The binding site on the transcriptional regulator MraZ mixes grease with charge: a helical stretch displays leucine, valine and phenylalanine among acidic residues, next to a patch of strands and loops. A binder has to cover the nonpolar side chains without leaving the carboxylates stranded. The binder here is a nanobody. All structures are predicted, and every verdict on binding comes from scoring those predicted interfaces, with nothing measured.

Target: MSPDGAKRSQVEQDSPHPRRATRFLGTSQHPLDDKGRVFFPVRFLPELQKDACGDATVVVTLGPGGCLYLMGHHDFDLARQPFSDSAFPSPAELQAQRDFYGKVEEIKLKSGRLLLPDCLRKQAGIDRQLTMVGCGNRVEVWEPSRLEAVEGELDGAFETFNAESNSALPPGGE

Starting nanobody: DVQLVESGGGLVQPGGSLRLSCAASESISRFYFMAWYRQGPGEQRELVAVIISSGKAKYADSVKGRFTISRDNAKNMVYLLMSNLRPEDTAVYYCNRLARGPWGQGTQVTVSS

This is the structural model for those sequences.
């Protein structure tokens, strides 16, 4: 990280976003152990940046609907940059970005395992199992029943949530 | 309660485009669903588009291929890009959390031939 004034085209993205855009894809369900650790899917590991010691790291924060977001540092840094399109590097802007993402934690994977922080795990309702959903540049991490519920709501949105035109639903939650 | 303020409406000719904006009083990053509705003259309010956190969206059949819903959690905004507008798209447009919580005043879109 020498501040050499090198050209912008020589940024430190090696196997980066442009050559192989971050592609967290697919859905899989995984158990947690009694300490809150989960094996990180091997297919997602190449998308993560490694620190100076060779350890893969992730950024974890609250996502919408009660899920967690996981992303690599590169993608997290990219996602933050448009928030300050006015070049206003103020503490208030950084705090607004944190409110946008919820609570942010940086976590090293150890032996391929991710230890979910207790506060985030409890906020997401995650106990013995979780579902990881690849969403391109990030992974959503869900308690499985919560995911099933919100997917069901999306599937039925036009039947259920047409506001003033839907006065009755059949019994049984159709 | 979340307050939602719609803007960006106006008068446009058929075939034209508009982008509606929705500003929220709370971080929209907390809401899995965001949606746009519309209410034409003398009609019931109808769901136009819904978007979830991953960016996946669903649309009413009448607007598929012409409208795009998007969300920008960093700017705390939801958008509806409307293209190839038709007179039947004339309505007051509202954003909401999939019919949860109070409605804003909406923004008028008028497509005049």
């Amino acid at each position: 990280m020498s501040p050499d004034g090198a050209k912008r085209s020589q940024v430190e993205q090696d196997s980066p976003h442009p050559r192989r855009a971050t592609r967290f894809l697919g859905t899989s369900q995984h158990p947690l152990d009694d300490k809150g650790r989960v094996f990180f899917p091997v297919r997602f590991l190449p998308e993560l940046q490694k620190d100076a010691c060779g350890d893969a790291t992730v950024v974890v924060t609250l996502g919408p609907g009660g899920c967690l977001y996981l992303m690599g540092h590169h993608d997290f840094d990219l996602a933050r940059q448009p928030f300050s399109d006015s070049a206003f590097p103020s503490p208030a802007e950084l705090q607004a970005q944190r409110d946008f993402y919820g609570k942010v934690e940086e976590i090293k994977l150890k032996s391929g395992r991710l230890l979910l922080p207790d506060c985030l795990r409890k906020q997401a309702g995650i106990d013995r199992q979780l579902t990881m959903v690849g969403c391109g540049n990030r992974v959503e991490v869900w308690e499985p029943s919560r995911l099933e519920a919100v997917e069901g709501e999306l599937d039925g949105a036009f039947e259920t949530f047409n506001a003033e035109s839907n006065s009755a639903l059949p019994p049984g939650g159709e | 309660d979340v307050q939602l303020v719609e803007s960006g409406g106006g008068l446009v000719q058929p075939g034209g485009s508009l982008r509606l904006s929705c500003a929220a009083s709370e971080s929209i990053s907390r809401f899995y669903f965001m949606a746009w509705y519309r209410q034409g003259p003398g009609e019931q309010r109808e769901l136009v588009a819904v978007i979830i956190s991953s960016g996946k969206a669903k649309y009413a059949d009448s607007v598929k291929g012409r409208f795009t819903i998007s969300r920008d959690n960093a700017k705390n905004m939801v958008y509806l890009l409307m293209s190839n507008l038709r007179p039947e798209d004339t309505a007051v447009y509202y954003c909401n959390r999939l019919a949860r919580g109070p409605w804003g005043q909406g923004t008028q879109v008028t497509v005049s031939s």

Numbering runs sequentially along each chain, not by an antibody scheme. Mutations are always in the nanobody, and each variant is built on and compared with the best design so far, called the template.

## Variant 1: positions 31, 54 and 98

Phe31Arg, Ser54Phe and Leu98Ile together are predicted to impair binding severely. In the template, CDR1's Phe31 grazes the target's Pro64, CDR2's Ser54 rests on its Cys135, and CDR3's Leu98 lies against its Phe161. The variant cannot be placed reliably, and with all three loops altered, no single mutation can be blamed.

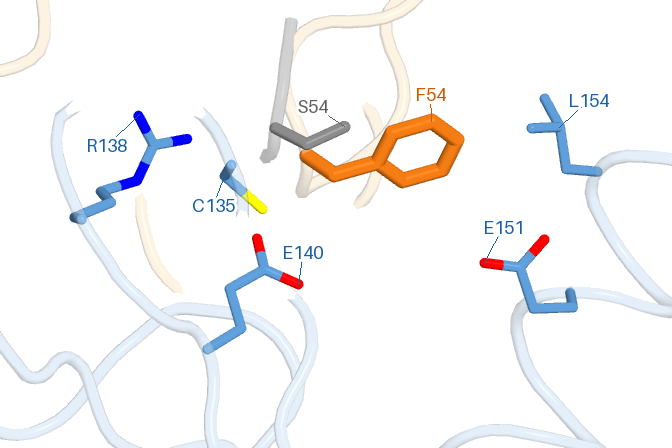
Ser54Phe laid onto the template's pose near Cys135, Arg138 and Glu140, with the old side chain gray, the new one orange and target residues blue. Throughout, dashed lines are the polar contacts of just the one model drawn; the text goes by what most predictions agree on, which may be fewer bonds.

## Variant 2: positions 55, 58, 59 and 98

With Gly55Lys, Lys58Leu, Tyr59Glu and Leu98Gly, the nanobody is expected to be a much weaker binder. No dependable pose emerges. Leucine cannot reproduce the salt bridge from Lys58 to the target's Asp155, and glycine leaves no side chain to cover its Phe161. Either loss might contribute, while positions 55 and 59 have little or no contact to lose.

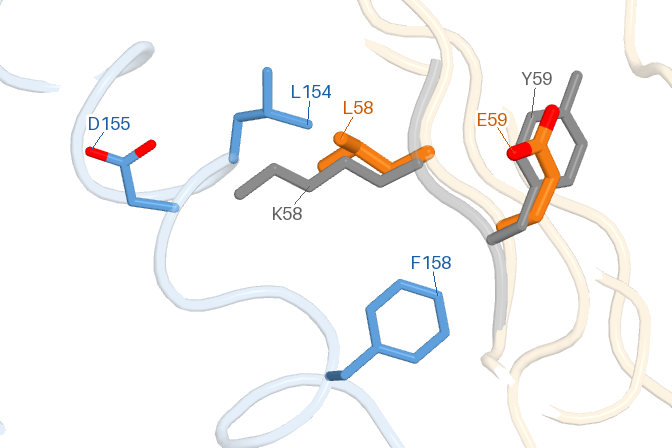
Lys58Leu and Tyr59Glu laid onto the template's pose, beside the target's Leu154, Asp155 and Phe158.

## Variant 3: positions 32, 54, 58 and 99

The combination of Tyr32Gly, Ser54Asn, Lys58Leu and Ala99Phe is computed to be highly unfavorable, and its placement is uncertain. Glycine removes the ring that Tyr32 sets against the target's Pro64, Trp142 and Val150. Phenylalanine adds bulk where Ala99 only brushes the target's Phe161, so both a cavity and crowding are possible causes.

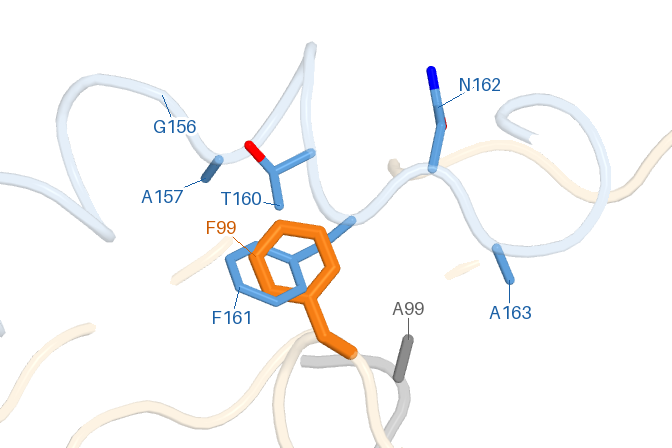
Ala99Phe laid onto the template's pose near the target's Ala157, Thr160 and Phe161.

## Variant 4: positions 33, 52 and 53

Phe33Glu, Ile52Val and Ser53His are predicted to destabilize the complex greatly, leaving no credible pose. Phe33 normally lies on the target's Glu153 and Leu154, where a new carboxylate would plausibly be repelled. The variant also trims Ile52, another partner of Leu154, and replaces Ser53, which hydrogen-bonds to the target's Glu140.

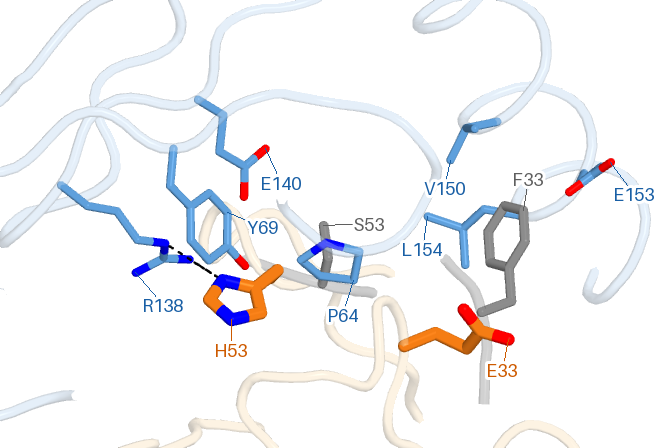
Ser53His and Phe33Glu with the target's Arg138, Glu140, Glu153 and Leu154.

## Variant 5: positions 27, 31 and 98

Ser27Gly, Phe31Tyr and Leu98Phe yield what is expected to be a weaker binder. The pose shifts, and Phe98 meets the target's Ala157 where leucine met its Phe161. Tyr31 makes no lasting contact, and Gly27 only skims the target's Ala96. Trading a broad aromatic partner for a methyl group may account for part of the decline.

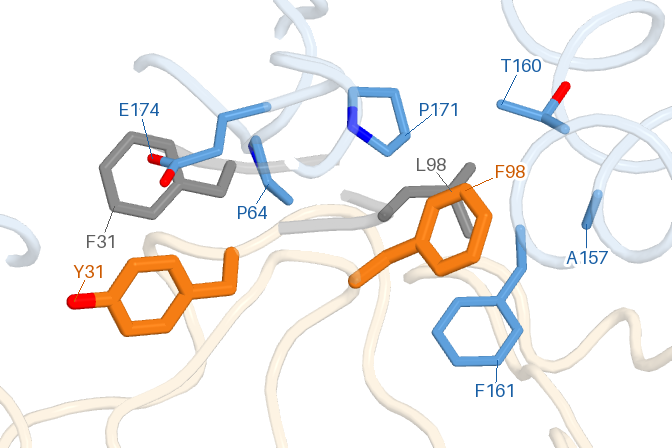
Leu98Phe and Phe31Tyr with the target's Pro64, Ala157 and Phe161.

## Variant 6: positions 29, 32 and 52

Introducing Ser29Leu, Tyr32His and Ile52Val is computed to be strongly unfavorable. The model finds no convincing arrangement. Leucine enlarges a residue that just reaches the target's Pro64 and Phe100, while histidine and valine shrink side chains facing its Trp142 and Leu154, respectively. Their effects cannot be separated.

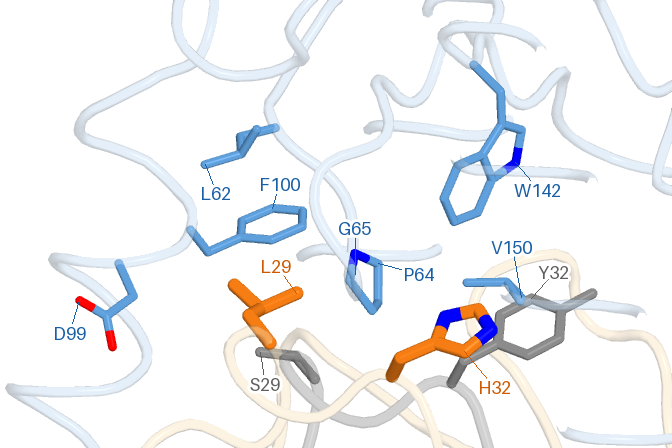
Tyr32His and Ser29Leu near the target's Pro64, Phe100, Trp142 and Val150.

## Variant 7: position 98

Leu98Arg alone is predicted to improve binding, and this variant becomes the template. Arginine keeps leucine's contact with the target's Phe161 and adds salt bridges to its Glu153 and Glu164. The likely advantage is a side chain that serves both chemistries, with a hydrocarbon stem for the ring and a cationic tip for the acids. As the pose adjusts, the binder's Phe33 also reaches Phe161, while Ser54 leaves the target's Cys135.

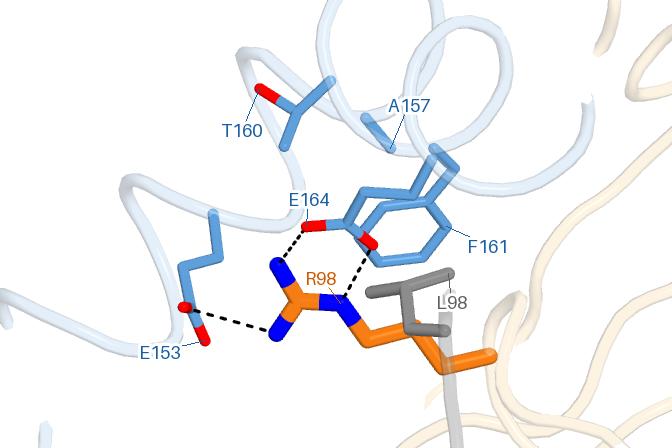
Leu98Arg among the target's Glu153, Phe161 and Glu164.

## Variant 8: positions 29, 30, 33 and 58

A large loss of binding is predicted for Ser29Asn, Arg30Ile, Phe33Leu and Lys58Thr, and the docking becomes unreliable. Ser29 and Arg30 are marginal contacts in the template. Phe33, however, now spans the target's Glu153, Leu154 and Phe161, and Lys58 hydrogen-bonds to the backbone of its Asp155, so these two are the more obvious suspects.

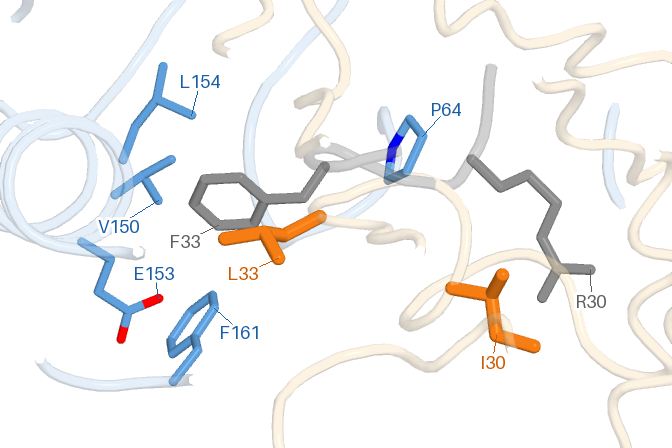
Phe33Leu and Arg30Ile with the target's Pro64, Glu153, Leu154 and Phe161.

## Variant 9: positions 30, 33, 58 and 98

Arg30Tyr, Phe33His, Lys58Arg and Arg98Tyr are predicted to destabilize the complex heavily. No trustworthy pose is available to inspect. Tyrosine at 98 cannot form the salt bridges to the target's Glu153 and Glu164, and histidine at 33 offers a smaller, more polar ring to its Leu154 and Phe161. Both could weaken the same helical patch.

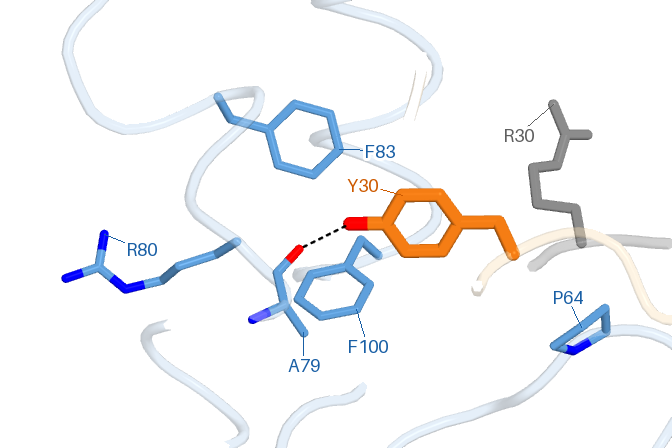
Arg30Tyr near the target's Pro64, Phe83 and Phe100.

## Variant 10: positions 30, 31 and 32

The CDR1 mutations Arg30Tyr, Phe31Ser and Tyr32Asp give a variant expected to bind far more weakly. In a shifted pose, Tyr30 settles on the target's Val133, Glu140 and Leu147, with a backbone hydrogen bond to Glu140. Yet Asp32 abandons the target's Trp142 and Val150, Ser31 only brushes Trp142, and Ser53 loses its backbone hydrogen bond to the target's Arg138. The new contacts apparently fail to repay the old ones.

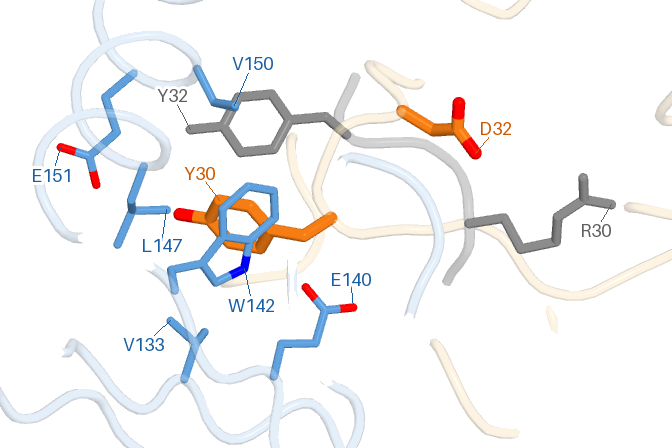
Arg30Tyr and Tyr32Asp, with the old binder laid onto the new pose, near the target's Val133, Glu140, Trp142 and Leu147.

## Variant 11: position 33

On its own, Phe33Leu is computed to be very unfavorable. The complex no longer has a well-defined pose. Leucine is still hydrophobic, so bridging the target's Glu153, Leu154 and Phe161 probably takes the size and flat face of the phenyl ring. This mutation could be enough to explain variant 8.

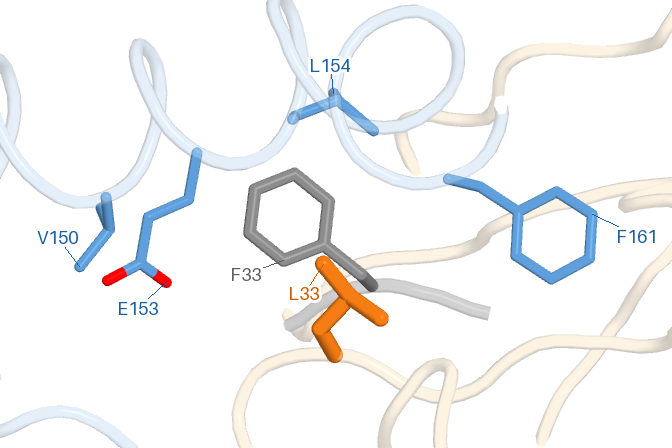
Phe33Leu facing the target's Glu153, Leu154 and Phe161.

## Variant 12: positions 27, 32, 97 and 102

Ser27Ile, Tyr32Glu, Arg97Ser and Pro102Ala are predicted to stabilize the complex, and all four pass into the template. Glu32 preserves contact with the target's Trp142 and Val150, perhaps because it reaches one methylene farther than aspartate. Ser97 gives up a salt bridge to the target's Glu174, and positions 27 and 102 remain off the interface.

Elsewhere, Ile52 gains contact with Val150, and Ser53 hydrogen-bonds to the target's Tyr69. The contacts do not reveal which mutation is responsible for the gain.

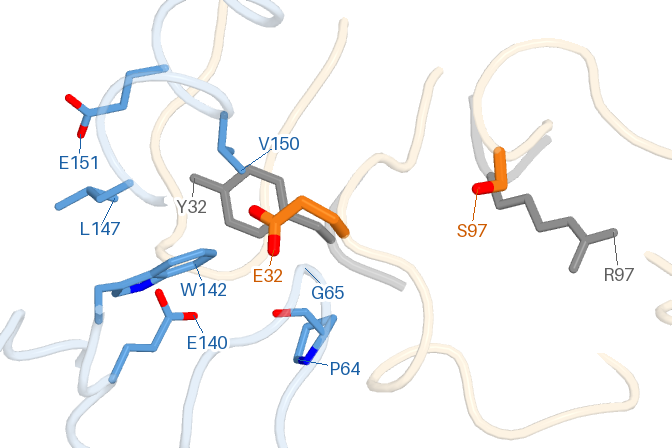
Tyr32Glu and Arg97Ser, with the target's Trp142, Leu147 and Val150.

## Variant 13: positions 31, 52 and 54

Phe31Tyr, Ile52Trp and Ser54Asn are predicted to impair binding sharply, with the nanobody's position left unresolved. Ile52 fits against the target's Val150 and Leu154, where an indole may be too large. The variant also alters Ser54, by now linked to the target's Glu140 through a backbone hydrogen bond, so crowding is only one possible explanation.

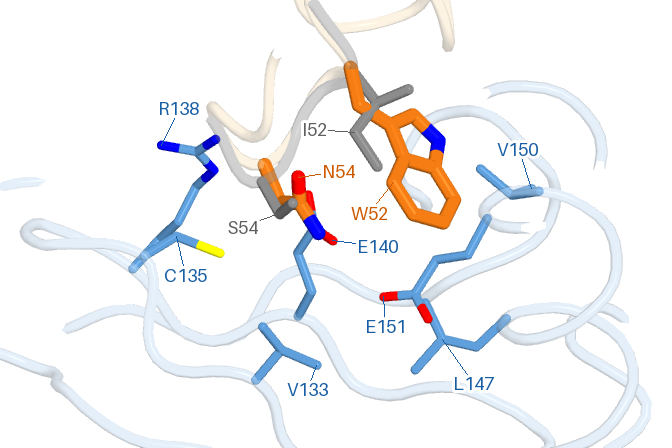
Ile52Trp and Ser54Asn laid onto the template's pose near the target's Glu140, Leu147 and Val150.

## Variant 14: positions 32, 54 and 101

Carrying Glu32Leu, Ser54Phe and Gly101Ser, the nanobody is expected to be a stronger binder, and it takes over as the template. Leu32 covers the target's Trp142 and Val150 without bringing a charge to them. Phe54 exchanges serine's backbone hydrogen bond for packing across the target's Val133, Glu140, Leu147 and Glu151. Ser101 makes no steady contact.

Lys56 gains a salt bridge to Glu151, while Ser53 lets go of the target's Tyr69. Better nonpolar burial is a reasonable inference, though no mutation is isolated. Ser54Phe also appears in variant 1, so its value may depend on the template and the accompanying mutations.

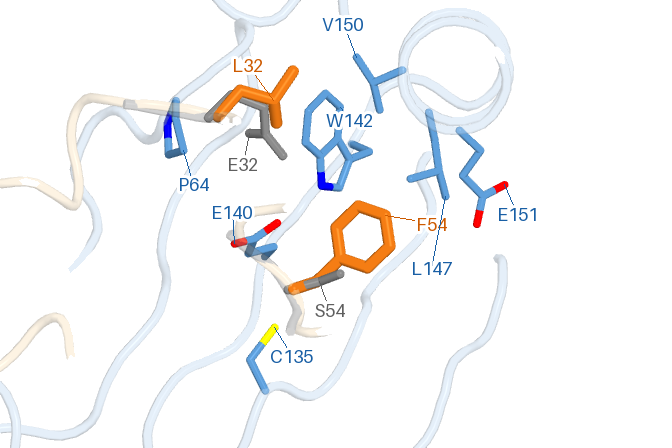
Ser54Phe and Glu32Leu with the target's Glu140, Trp142, Leu147, Val150 and Glu151.

## Variant 15: position 58

Lys58Val is computed to be roughly neutral, so the template keeps lysine. Valine loses the salt bridge to the target's Asp155, but stays on its Leu154 and adds its Phe158. Packing seems to offset the lost ion pair, which makes that salt bridge an unlikely sole explanation for variants 2 and 3.

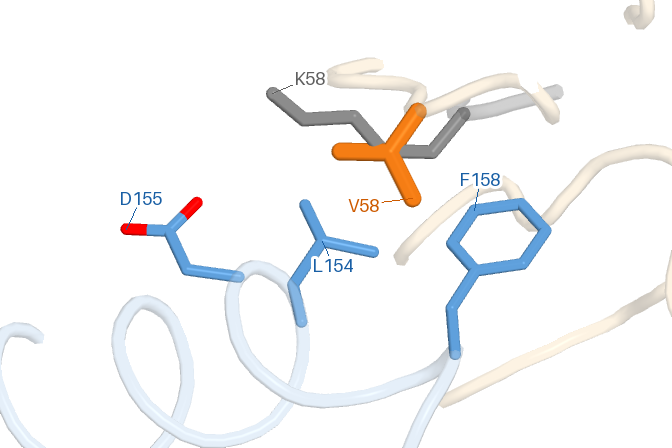
Lys58Val beside the target's Leu154, Asp155 and Phe158.

## Variant 16: positions 33, 54, 98 and 102

Phe33Ala, Phe54Val, Arg98Gln and Ala102Ser are computed to be deeply unfavorable. Ala33 retains only the target's Phe161, Val54 moves to its Gly65 and Val150, and neutral Gln98 loses the salt bridges to its Glu153 and Glu164. Ser102 stays clear of the interface.

The pose shifts, bringing framework Ala35 and Tyr37 onto Phe161 but pulling Leu32 off the target's Trp142 and Val150. Stripping several anchors at once probably outweighs the new framework contacts.

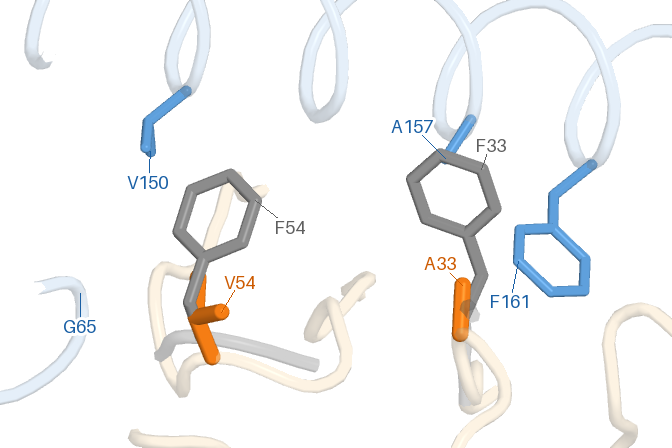
Phe54Val and Phe33Ala, with the old binder laid onto the new pose, near the target's Gly65, Val150 and Phe161.

## The resulting design

Variant 14 is the best overall, with a confidently modelled interface and far better predicted binding than the starting nanobody. It carries Ser27Ile, Tyr32Leu, Ser54Phe, Arg97Ser, Leu98Arg, Gly101Ser and Pro102Ala.

Final nanobody: DVQLVESGGGLVQPGGSLRLSCAASEIISRFLFMAWYRQGPGEQRELVAVIISFGKAKYADSVKGRFTISRDNAKNMVYLLMSNLRPEDTAVYYCNSRARSAWGQGTQVTVSS

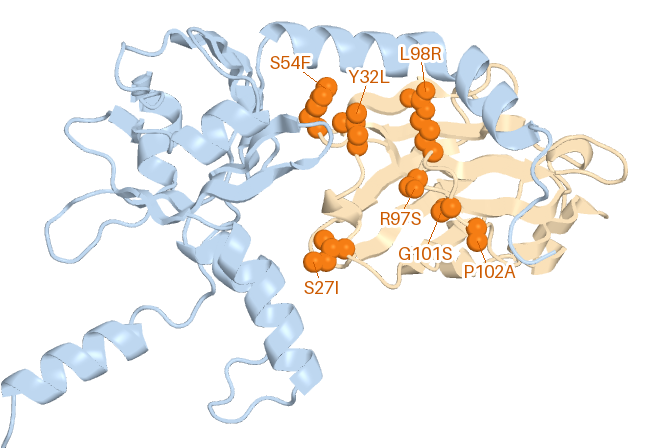
The whole final complex, with the target pale blue, the binder pale orange and side chains that differ from the start as orange spheres.

The predictions favor a binder that covers the target's helical Leu154, Phe158 and Phe161 while pairing with the acids alongside. The clearest evidence, from single mutations, supports phenylalanine at 33 and arginine at 98, the latter reaching the target's Glu153 and Glu164. The binder's Leu47, Val50 and Ile52 complete the nonpolar cover.

With less certainty, they favor a side chain at 32 that reaches the target's Trp142 and Val150, such as leucine, and phenylalanine at 54 over its Val133 and Leu147. Ser53 and Lys56 supply polar links to the target's Arg138, Glu140 and Glu151, while position 58 accepts lysine or valine.

Above all, the predictions argue against shrinking Phe33, even to another hydrophobe. Removing the charge at 98, resizing Ile52, and placing glycine, aspartate or histidine at 32 also look risky, although each appears only alongside other mutations.